# A nanobody against the UPF0102 protein A2Y22_02445

The target is A2Y22_02445, a UPF0102 family protein from Eubacteriales, or possibly one domain of it. The site spans a helix, a strand with its adjoining loop, and a second loop.

Target sequence: MNKRKIGGEAEEVAAKYLESKGYKIVEKNYNCSFGEIDIIARKDGFFIFIEVKYRRDLSYGYPVEAVTYSKQKVIRKVATLYIKHKNLIFEKNFRFDVVGILGELEFPTISLIENAF

Starting binder, a 125-residue nanobody: QVQLQESGGGTVQPGGSLKLSCSAAPEIISGINRMGWFRQAPGQEREFVAGIYADSSYTYYADSVKGRFTISRDNAMNAVYLQMNSVKAEDTAVYYCAAKTLRTSSSTRTVTRYWGQGTQVTVSS

Predicted starting complex, target first:
């Protein structure tokens, strides 16, 4: 199974989890020349830009799901373009969340970090 | 020590129903992230059956049991159940309760997986 198929399955697991938490999915896999955002959703008056991080093997302790500063900058640039492209400049509430998906995709452990950066 | 305890296994006729129960030991309850059921027939690999999230009502199923089995939980008792309806011969297996816990300490996450000892379900005429 290639990395793109595994990444797509992890993103779908994340999307279904987020829906179960009251998120309304707006768009998945938004791309532009600067990079991509995995999931875009709304909840509680926010537009939320979501990074999905997947780790398959979890036998021992591992770092809390963090997004590198370099990746944060990319995500912020792509989000800025999204806001302009979709005419959302008058929206007041934006945030960036991280979903961690851990282990087998059939029976994963999932974590959600709101306002991750 | 037994961390997950299954009950409710037995013999059931094709088309019949059976309800399995699993209870989690008090020492793992606060960390539970996922609970679910797996099964293993003789000569087969253990396969996923159904799962439920600890922090929402979302349930999910293997294709082979969708529409026939329902997973549920009792948050107050930290128990999970598998209602098996319209059972078929291919449902004959040892059924295992499973849990995953997630703990965060000092910016490190630890996942621990627990299995029950299993309970036999036999579908026969």
């Amino acid at each position: 199974m290639n990395k793109r198929k595994i990444g797509g399955e992890a993103e779908e697991v994340a999307a279904k989890y987020l829906e179960s938490k009251g998120y309304k999915i707006v768009e998945k896999n938004y791309n532009c020349s600067f990079g991509e955002i995995d999931i875009i959703a709304r909840k509680d008056g926010f537009f939320i830009f979501i990074e999905v991080k997947y780790r398959r093997d979890l036998s021992y302790g591992y770092p809390v799901e963090a997004v590198t500063y370099s990746k944060q900058k990319v995500i912020r640039k792509v989000a800025t373009l999204y806001i302009k492209h979709k005419n959302l400049i008058f929206e007041k509430n934006f945030r960036f969340d991280v979903v961690g998906i851990l282990g087998e995709l059939e029976f994963p452990t999932i974590s959600l970090i709101e306002n991750a950066f | 020590q037994v961390q997950l305890q299954e009950s409710g296994g037995g013999t059931v006729q094709p088309g019949g129903s059976l309800k399995l129960s699993c209870s989690a030991a008090p020492e793992i309850i606060s960390g539970i992230n996922r609970m679910g059921w797996f099964r293993q027939a003789p000569g087969q690999e253990r396969e996923f059956v159904a799962g439920i999230y600890a922090d929402s009502s979302y349930t999910y199923y293997a294709d082979s049991v969708k529409g026939r089995f329902t997973i549920s939980r009792d948050n107050a008792m930290n128990a999970v159940y598998l209602q098996m309806n319209s059972v078929k011969a291919e449902d004959t297996a040892v059924y295992y309760c499973a849990a995953k816990t997630l703990r965060t300490s000092s910016s490190t996450r630890t996942v621990t997986r627990y299995w029950g000892q299993g309970t036999q379900v036999t579908v026969s005429s």

Numbering runs sequentially along each chain, not by an antibody scheme. The helix presents the target's Val13, Lys16, Tyr17, Ser20 and Lys21; the strand and adjoining loop lie between its Leu102 and Ile113, and the second loop between its Leu58 and Glu65.

Every structure and every change in binding here comes from calculation, not experiment. Each round mutates the incumbent, the best design so far, and is compared with it. Mutations are always in the binder, and CDR1, CDR2 and CDR3 are its binding loops.

Round 1. Q: What happens with arginine in place of Tyr60 in CDR2 and glutamine in place of Arg113 in CDR3?

A: Predicted binding is about unchanged, so the starting design stays. Tyr60 only grazed the target, whereas arginine hydrogen-bonds to the backbone of target Leu105. However, the binder's Arg113 and Lys100 both lose their salt bridges to target Glu104. Gain and loss may cancel.

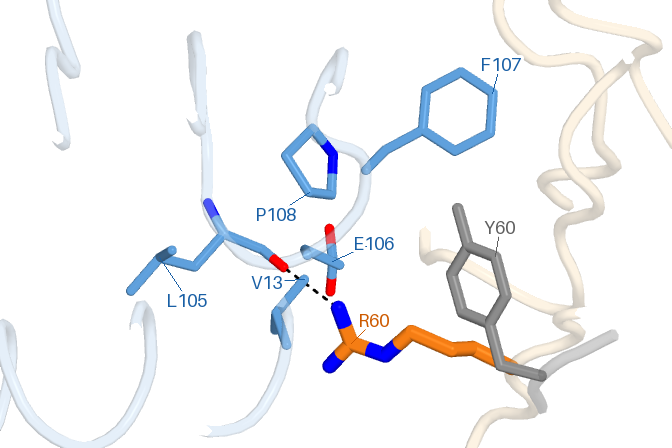
Arginine in place of Tyr60 near target Leu105, Glu106 and Phe107, with the old side chain gray, the new one orange and target residues blue. Only one of the repeated predictions is pictured each time, with dashes for its possible hydrogen bonds; the text goes by what most predictions agree on, which may be fewer bonds.

Round 2. Q: How about histidine in place of Tyr53 and methionine in place of Asp55, both in CDR2, with tyrosine in place of Val111 in CDR3?

A: The calculation strongly disfavors them, and they are dropped. Tyr53 lay against target Tyr17 and Ile110, Asp55 formed a salt bridge with target Lys21, and Val111 nestled against target Leu58, Tyr62 and Thr109. Lost charge pairing or crowding could be responsible, but no reliable pose emerges to tell us.

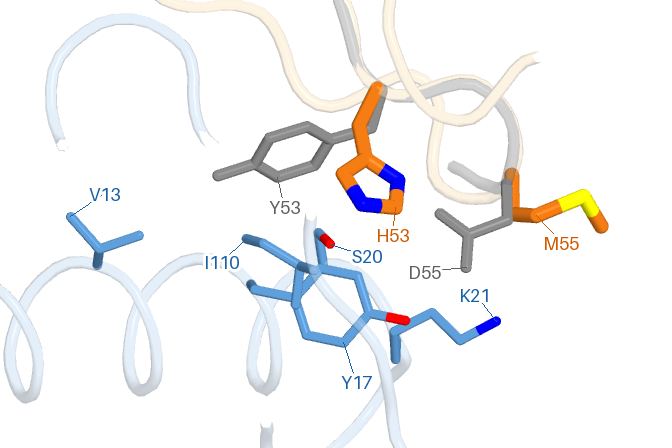
Histidine in place of Tyr53 and methionine in place of Asp55, overlaid on the earlier pose near target Tyr17, Lys21 and Ile110.

Round 3. Q: Suppose arginine in place of Tyr60 and glutamine in place of Arg113 return, joined by phenylalanine in place of Tyr53?

A: The modelled interface improves, and all three enter the incumbent. Only position 53 differs from round 1, so phenylalanine earns the credit in this setting. It keeps tyrosine's contacts with target Tyr17 and Ile110 and adds Pro108 and Thr109. Without the hydroxyl, the ring probably settles better into this largely nonpolar patch between helix and strand.

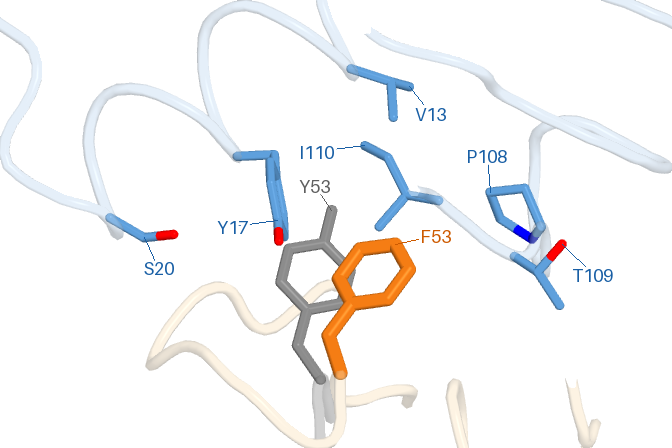
Phenylalanine in place of Tyr53 among target Tyr17, Pro108, Thr109 and Ile110.

Round 4. Q: What comes of alanine in place of Thr59 in CDR2 and isoleucine in place of Thr108 in CDR3?

A: The pair is predicted to strengthen binding and is carried forward. Position 59 has no lasting target contact either way. Thr108 rested on target Gly61, and isoleucine also reaches Tyr62. A larger, greasier side chain plausibly suits that aromatic neighbor, though neither mutation is tested alone.

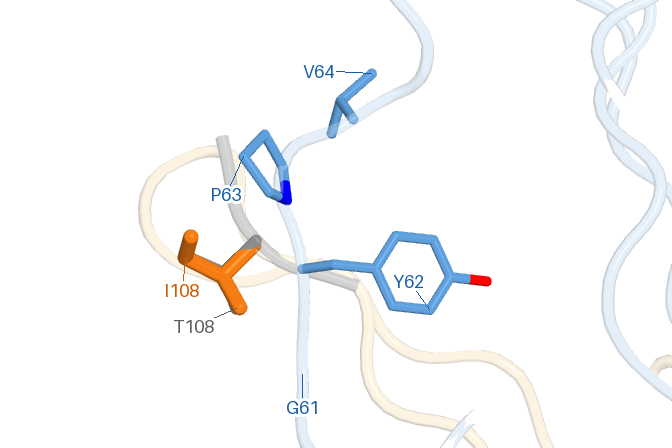
Isoleucine in place of Thr108 beside target Gly61, Tyr62 and Pro63.

Round 5. Q: Within CDR2, what about glycine in place of Asp55 and leucine in place of Tyr58?

A: The calculation disfavors this variant, and the incumbent stands. Glycine keeps a backbone hydrogen bond to target Lys21 but gives up aspartate's salt bridge there and its hydrogen bond to target Tyr17. Leucine still meets target Lys16 and Tyr17 but misses Val13. Either loss could loosen the hold on the helix.

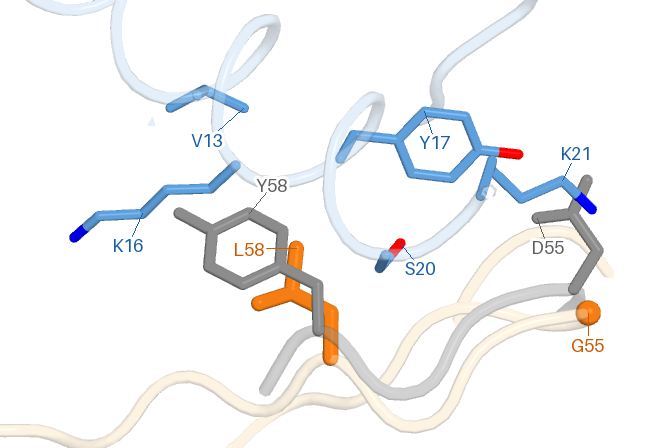
Leucine in place of Tyr58 and glycine in place of Asp55 along target Val13, Lys16, Tyr17 and Lys21.

Round 6. Q: What follows from leucine in place of Phe53, with tyrosine in place of Leu102 and leucine in place of Arg109 in CDR3?

A: The modelled interface deteriorates sharply, so none is kept. The binder's Leu102 made little contact, but Phe53 bridged helix and strand, and Arg109 paired with target Glu65 and hydrogen-bonded to target Ser111. Leucine supplies neither a ring nor a charge, yet without a trustworthy pose the cause remains open.

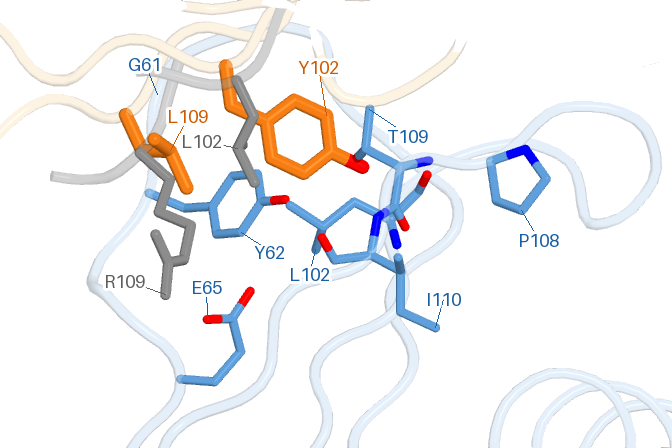
Leucine in place of Arg109 and tyrosine in place of Leu102, overlaid on the earlier pose near target Tyr62, Glu65 and Thr109.

Round 7. Q: And tyrosine in place of Leu102 together with glycine in place of Ser107, both in CDR3?

A: They are predicted to weaken binding and are set aside. Tyrosine gains contact with the target's Leu102 and Ser111. But the backbone hydrogen bond from position 107 to target Val64 disappears, and the binder's Arg109 loses touch with target Val64 and Ser111. Glycine's flexibility or tyrosine's bulk may displace the loop.

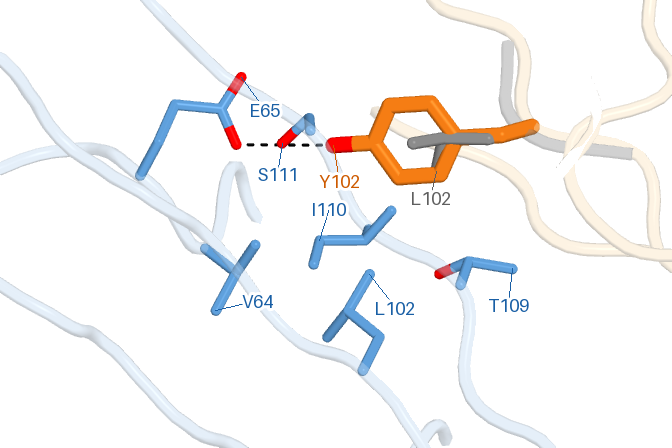
Tyrosine in place of the binder's Leu102, near the target's Leu102, Thr109 and Ser111.

Round 8. Q: How does the design fare with aspartate in place of Gly51 in CDR2 and phenylalanine in place of Arg109?

A: Predicted binding weakens greatly, and both are discarded. Gly51 sat at the edge of target Phe107, where a charged side chain may be unwelcome, and phenylalanine cannot reproduce arginine's salt bridge to target Glu65. These remain guesses, since the model cannot place the variant with confidence.

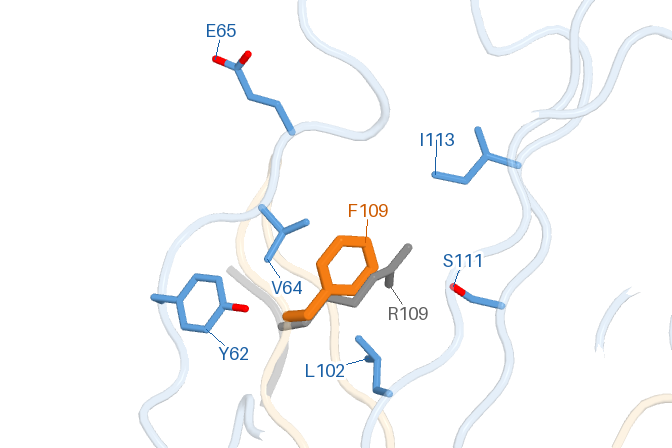
Phenylalanine in place of Arg109 near target Tyr62, Val64, Glu65 and Ser111.

Round 9. Q: What about threonine in place of Ser56 and glutamine in place of Arg60, both in CDR2?

A: The calculation has no real preference, so the incumbent remains. Threonine preserves serine's hydrogen bond to target Ser20 and its contact with Tyr17, while glutamine loses arginine's bond to the backbone of target Leu105. That bond appears dispensable, unless threonine's added packing on target Ser20 compensates.

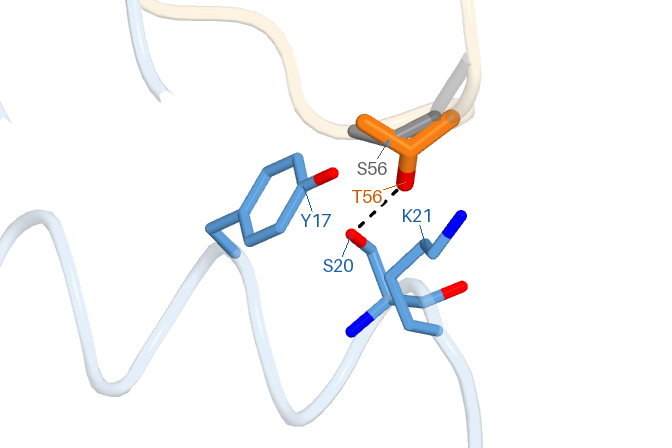
Threonine in place of Ser56 beside target Tyr17, Ser20 and Lys21.

Round 10. Q: What do histidine in place of Tyr58 and, in CDR3, valine in place of Thr104 do?

A: The modelled interface deteriorates, and neither is retained. Position 104 merely brushes target Val64 before and after. Tyr58 covered target Val13, Lys16 and Tyr17, whereas the smaller, more polar histidine meets only Lys16. Reduced helix coverage would fit round 5 too, although the binder's Arg109 also loses packing here.

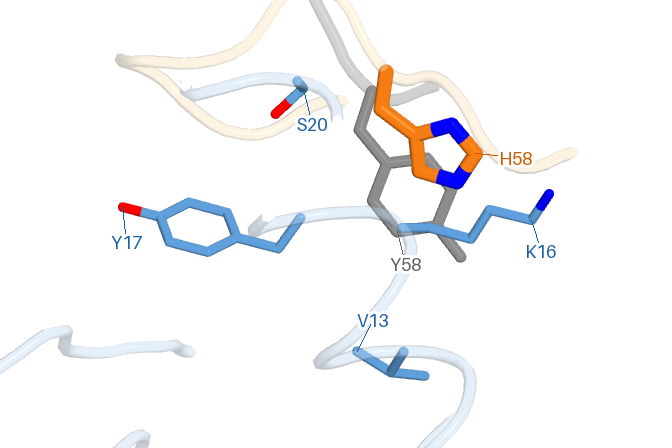
Histidine in place of Tyr58 near target Val13, Lys16 and Tyr17.

Round 11. Q: Suppose we put asparagine in place of Arg34 in CDR1 and tyrosine in place of Arg60?

A: The modelled interface holds about level, and the incumbent is unchanged. Asparagine stays against target Phe107 but hydrogen-bonds to the backbone of target Pro108, where Arg34 bonded to that of Glu106. Tyrosine takes up the Glu106 backbone and leaves target Leu105. This loop seems to accept several arrangements of hydrogen-bond partners.

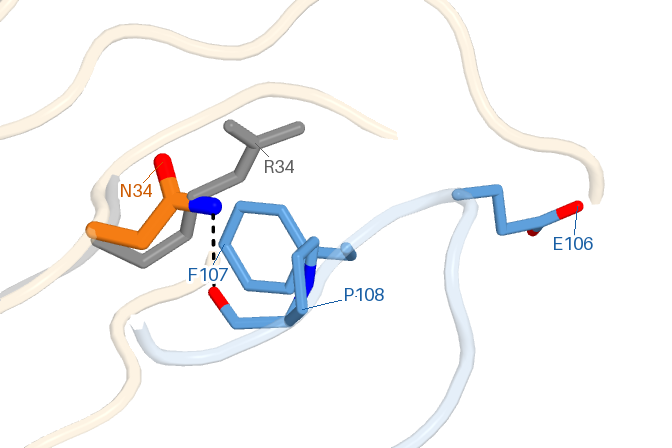
Asparagine in place of Arg34 beside target Glu106, Phe107 and Pro108.

Round 12. Q: In CDR2, what results from histidine in place of Gly51 and phenylalanine in place of Ser56?

A: This pair is heavily disfavored by the calculation and goes no further. Gly51 skimmed target Phe107, and Ser56 hydrogen-bonded to target Ser20, which phenylalanine's side chain cannot do. Rings may crowd both small positions, but there is no dependable pose to check.

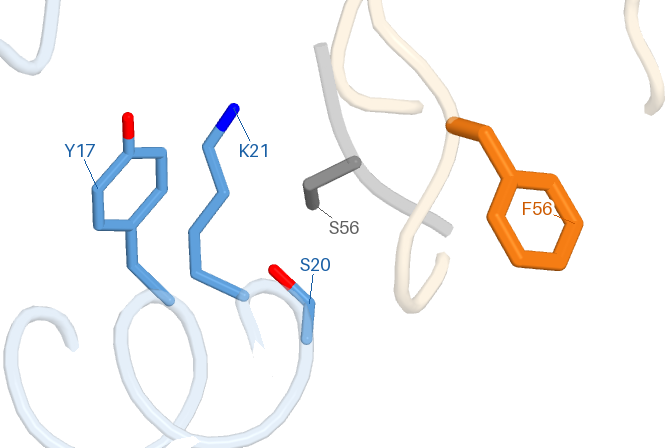
Phenylalanine in place of Ser56 near target Tyr17, Ser20 and Lys21.

Round 13. Q: What about tyrosine in place of Phe53 and tyrosine in place of Arg109?

A: Binding is predicted to weaken substantially, so the incumbent stays. Tyr53 gains a hydrogen bond to the backbone of target Pro108 but loses packing on Val13, Pro108 and Thr109, echoing round 3's preference for phenylalanine. Tyr109 keeps hydrogen bonds to target Tyr62 and Ser111 but forfeits the Glu65 salt bridge. Both mutations may contribute.

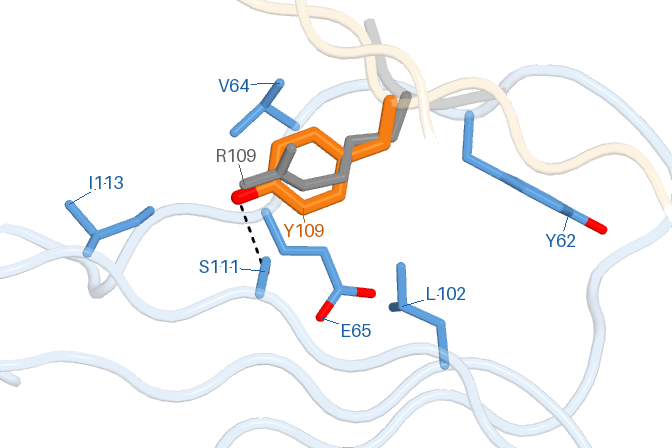
Tyrosine in place of Arg109 among target Tyr62, Val64, Glu65 and Ser111.

Round 14. Q: How about serine in place of Arg34 and proline in place of Arg109?

A: Predicted binding hardly moves, and neither is adopted. Serine, like asparagine earlier, touches target Phe107 and bonds to the backbone of Pro108. Proline abandons arginine's salt bridge and hydrogen bonds and leans on target Tyr62 and Pro63. The salt bridge therefore looks replaceable and cannot by itself explain rounds 6, 8 and 13. Proline's rigidity, or the serine, may offset its loss.

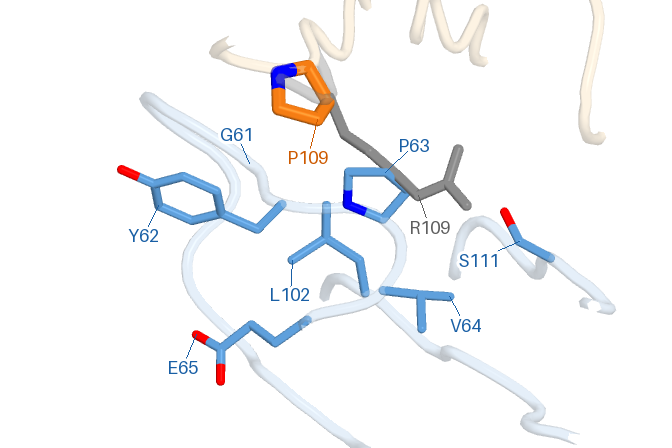
Proline in place of Arg109 beside target Tyr62, Pro63 and Glu65.

Round 15. Q: What happens when asparagine in place of Arg34 comes with proline in place of Ser57 in CDR2?

A: The calculation favors this pair, which joins the incumbent. Asparagine again trades the backbone of target Glu106 for that of Pro108, and the binder's Arg60 now bonds to both target Leu105 and Glu106. Proline rests on target Ser20, which serine scarcely reached, and may stiffen CDR2. Asparagine brought no net gain with a different partner in round 11, so proline or the combination may matter; neither is isolated.

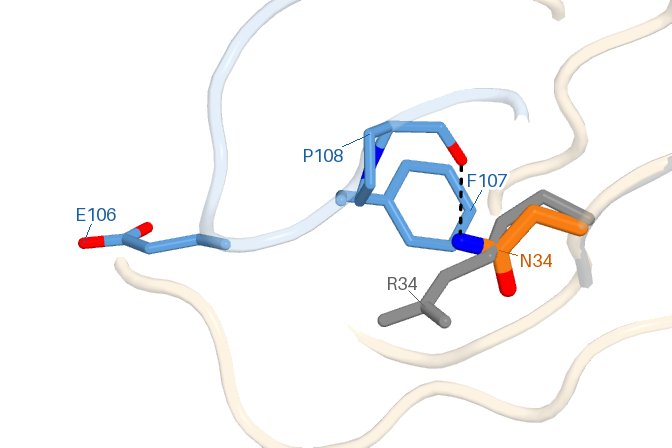
Asparagine in place of Arg34 near target Glu106, Phe107 and Pro108.

Round 16. Q: What of histidine in place of Asn33 in CDR1, glutamine in place of Tyr58, and tyrosine in place of Thr110 in CDR3?

A: The modelled interface deteriorates severely, and all are dropped. Histidine preserves the hydrogen bond to the backbone of target Ile110, and Tyr110 adds packing on target Gly61. Glutamine, however, keeps only target Lys16, losing Val13 and Tyr17, while the binder's Ser56 and Pro57 also shed helix contacts. A loosened CDR2 is the likeliest reading.

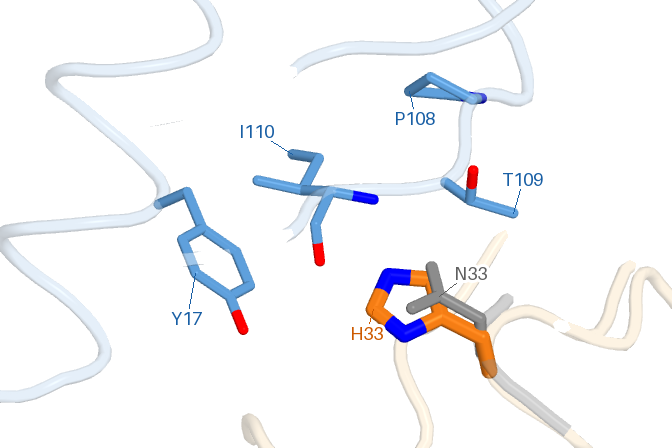
Histidine in place of Asn33 beside target Pro108, Thr109 and Ile110.

Round 17. Q: What do serine in place of Asn33 and isoleucine in place of Arg60 bring?

A: They are disfavored by the calculation, leaving the incumbent as it is. Serine still touches target Thr109 but loses the bond to the Ile110 backbone. Isoleucine touches target Glu106, but its side chain cannot hydrogen-bond to that loop. Either loss might account for the result.

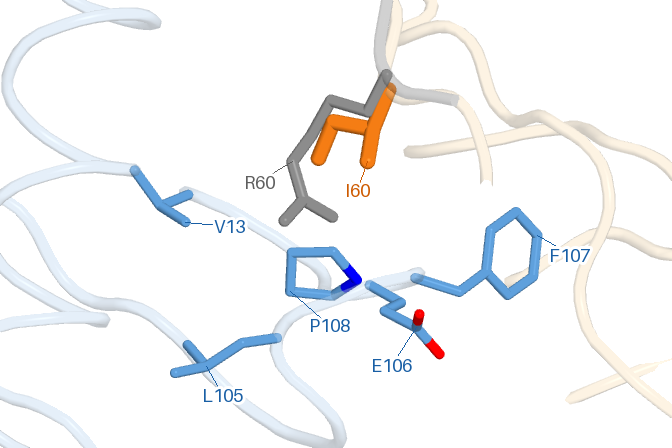
Isoleucine in place of Arg60 near target Leu105, Glu106 and Phe107.

Round 18. Q: And serine in place of Asn33 with arginine in place of Ala99 in CDR3?

A: This variant is predicted to weaken binding and is not kept. Here serine retains the bond to target Ile110, so losing it cannot explain both serine results. Position 99 hardly meets target Phe107 either way. The binder's Ser56 slips off target Tyr17 and Lys21, but the contacts offer no clear cause.

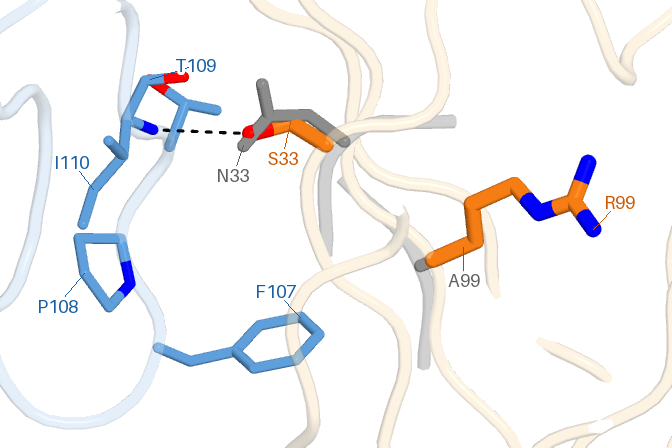
Serine in place of Asn33 and arginine in place of Ala99 near target Phe107, Thr109 and Ile110.

The best design overall comes from round 15. It carries Asn34, Phe53, Pro57, Ala59, Arg60, Ile108 and Gln113, has a confidently modelled interface, and is predicted to bind far more strongly than the start.

Final sequence: QVQLQESGGGTVQPGGSLKLSCSAAPEIISGINNMGWFRQAPGQEREFVAGIFADSPYARYADSVKGRFTISRDNAMNAVYLQMNSVKAEDTAVYYCAAKTLRTSSSIRTVTQYWGQGTQVTVSS

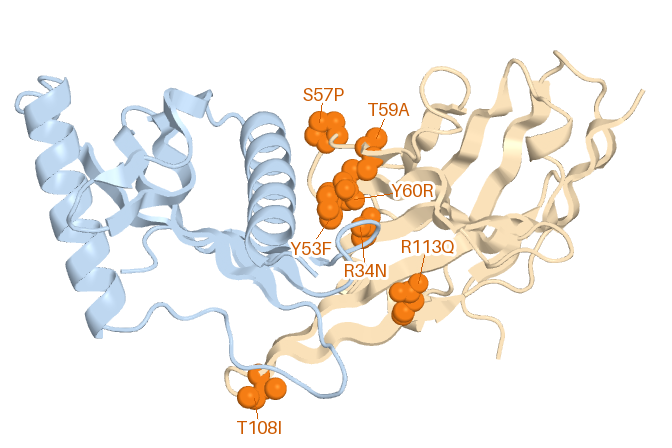
The final complex, with the target pale blue, the binder pale orange and side chains that differ from the start as orange spheres.

So what does this target want? Along the strand and adjoining loop, the predictions favor phenylalanine at binder position 53 against target Pro108 and Ile110, the best-isolated gain. Hydrogen-bond donors at binder positions 33, 34 and 60 meet the exposed backbone, with asparagine preferred at 33 and more latitude at the other two. The binder's Phe38, Phe48, Ala98 and Lys100 surround target Phe107, though they are never varied.

On the helix, the predictions favor the binder's Tyr58 for broad coverage, Asp55 opposite target Lys21, a small hydroxyl side chain at 56 and proline at 57. At the second loop, they favor the binder's Ser107 bonded through its backbone to target Val64, nonpolar Ile108 against target Tyr62, and arginine at 109, with proline a possible alternative.

Disfavored designs carry smaller residues at binder position 58, uncharged ones at 55, side chains at 51, rings at 56, 102 or 111, or leucine or aromatics at 109. Each comes alongside other mutations, so these are predicted cautions rather than separately established rules.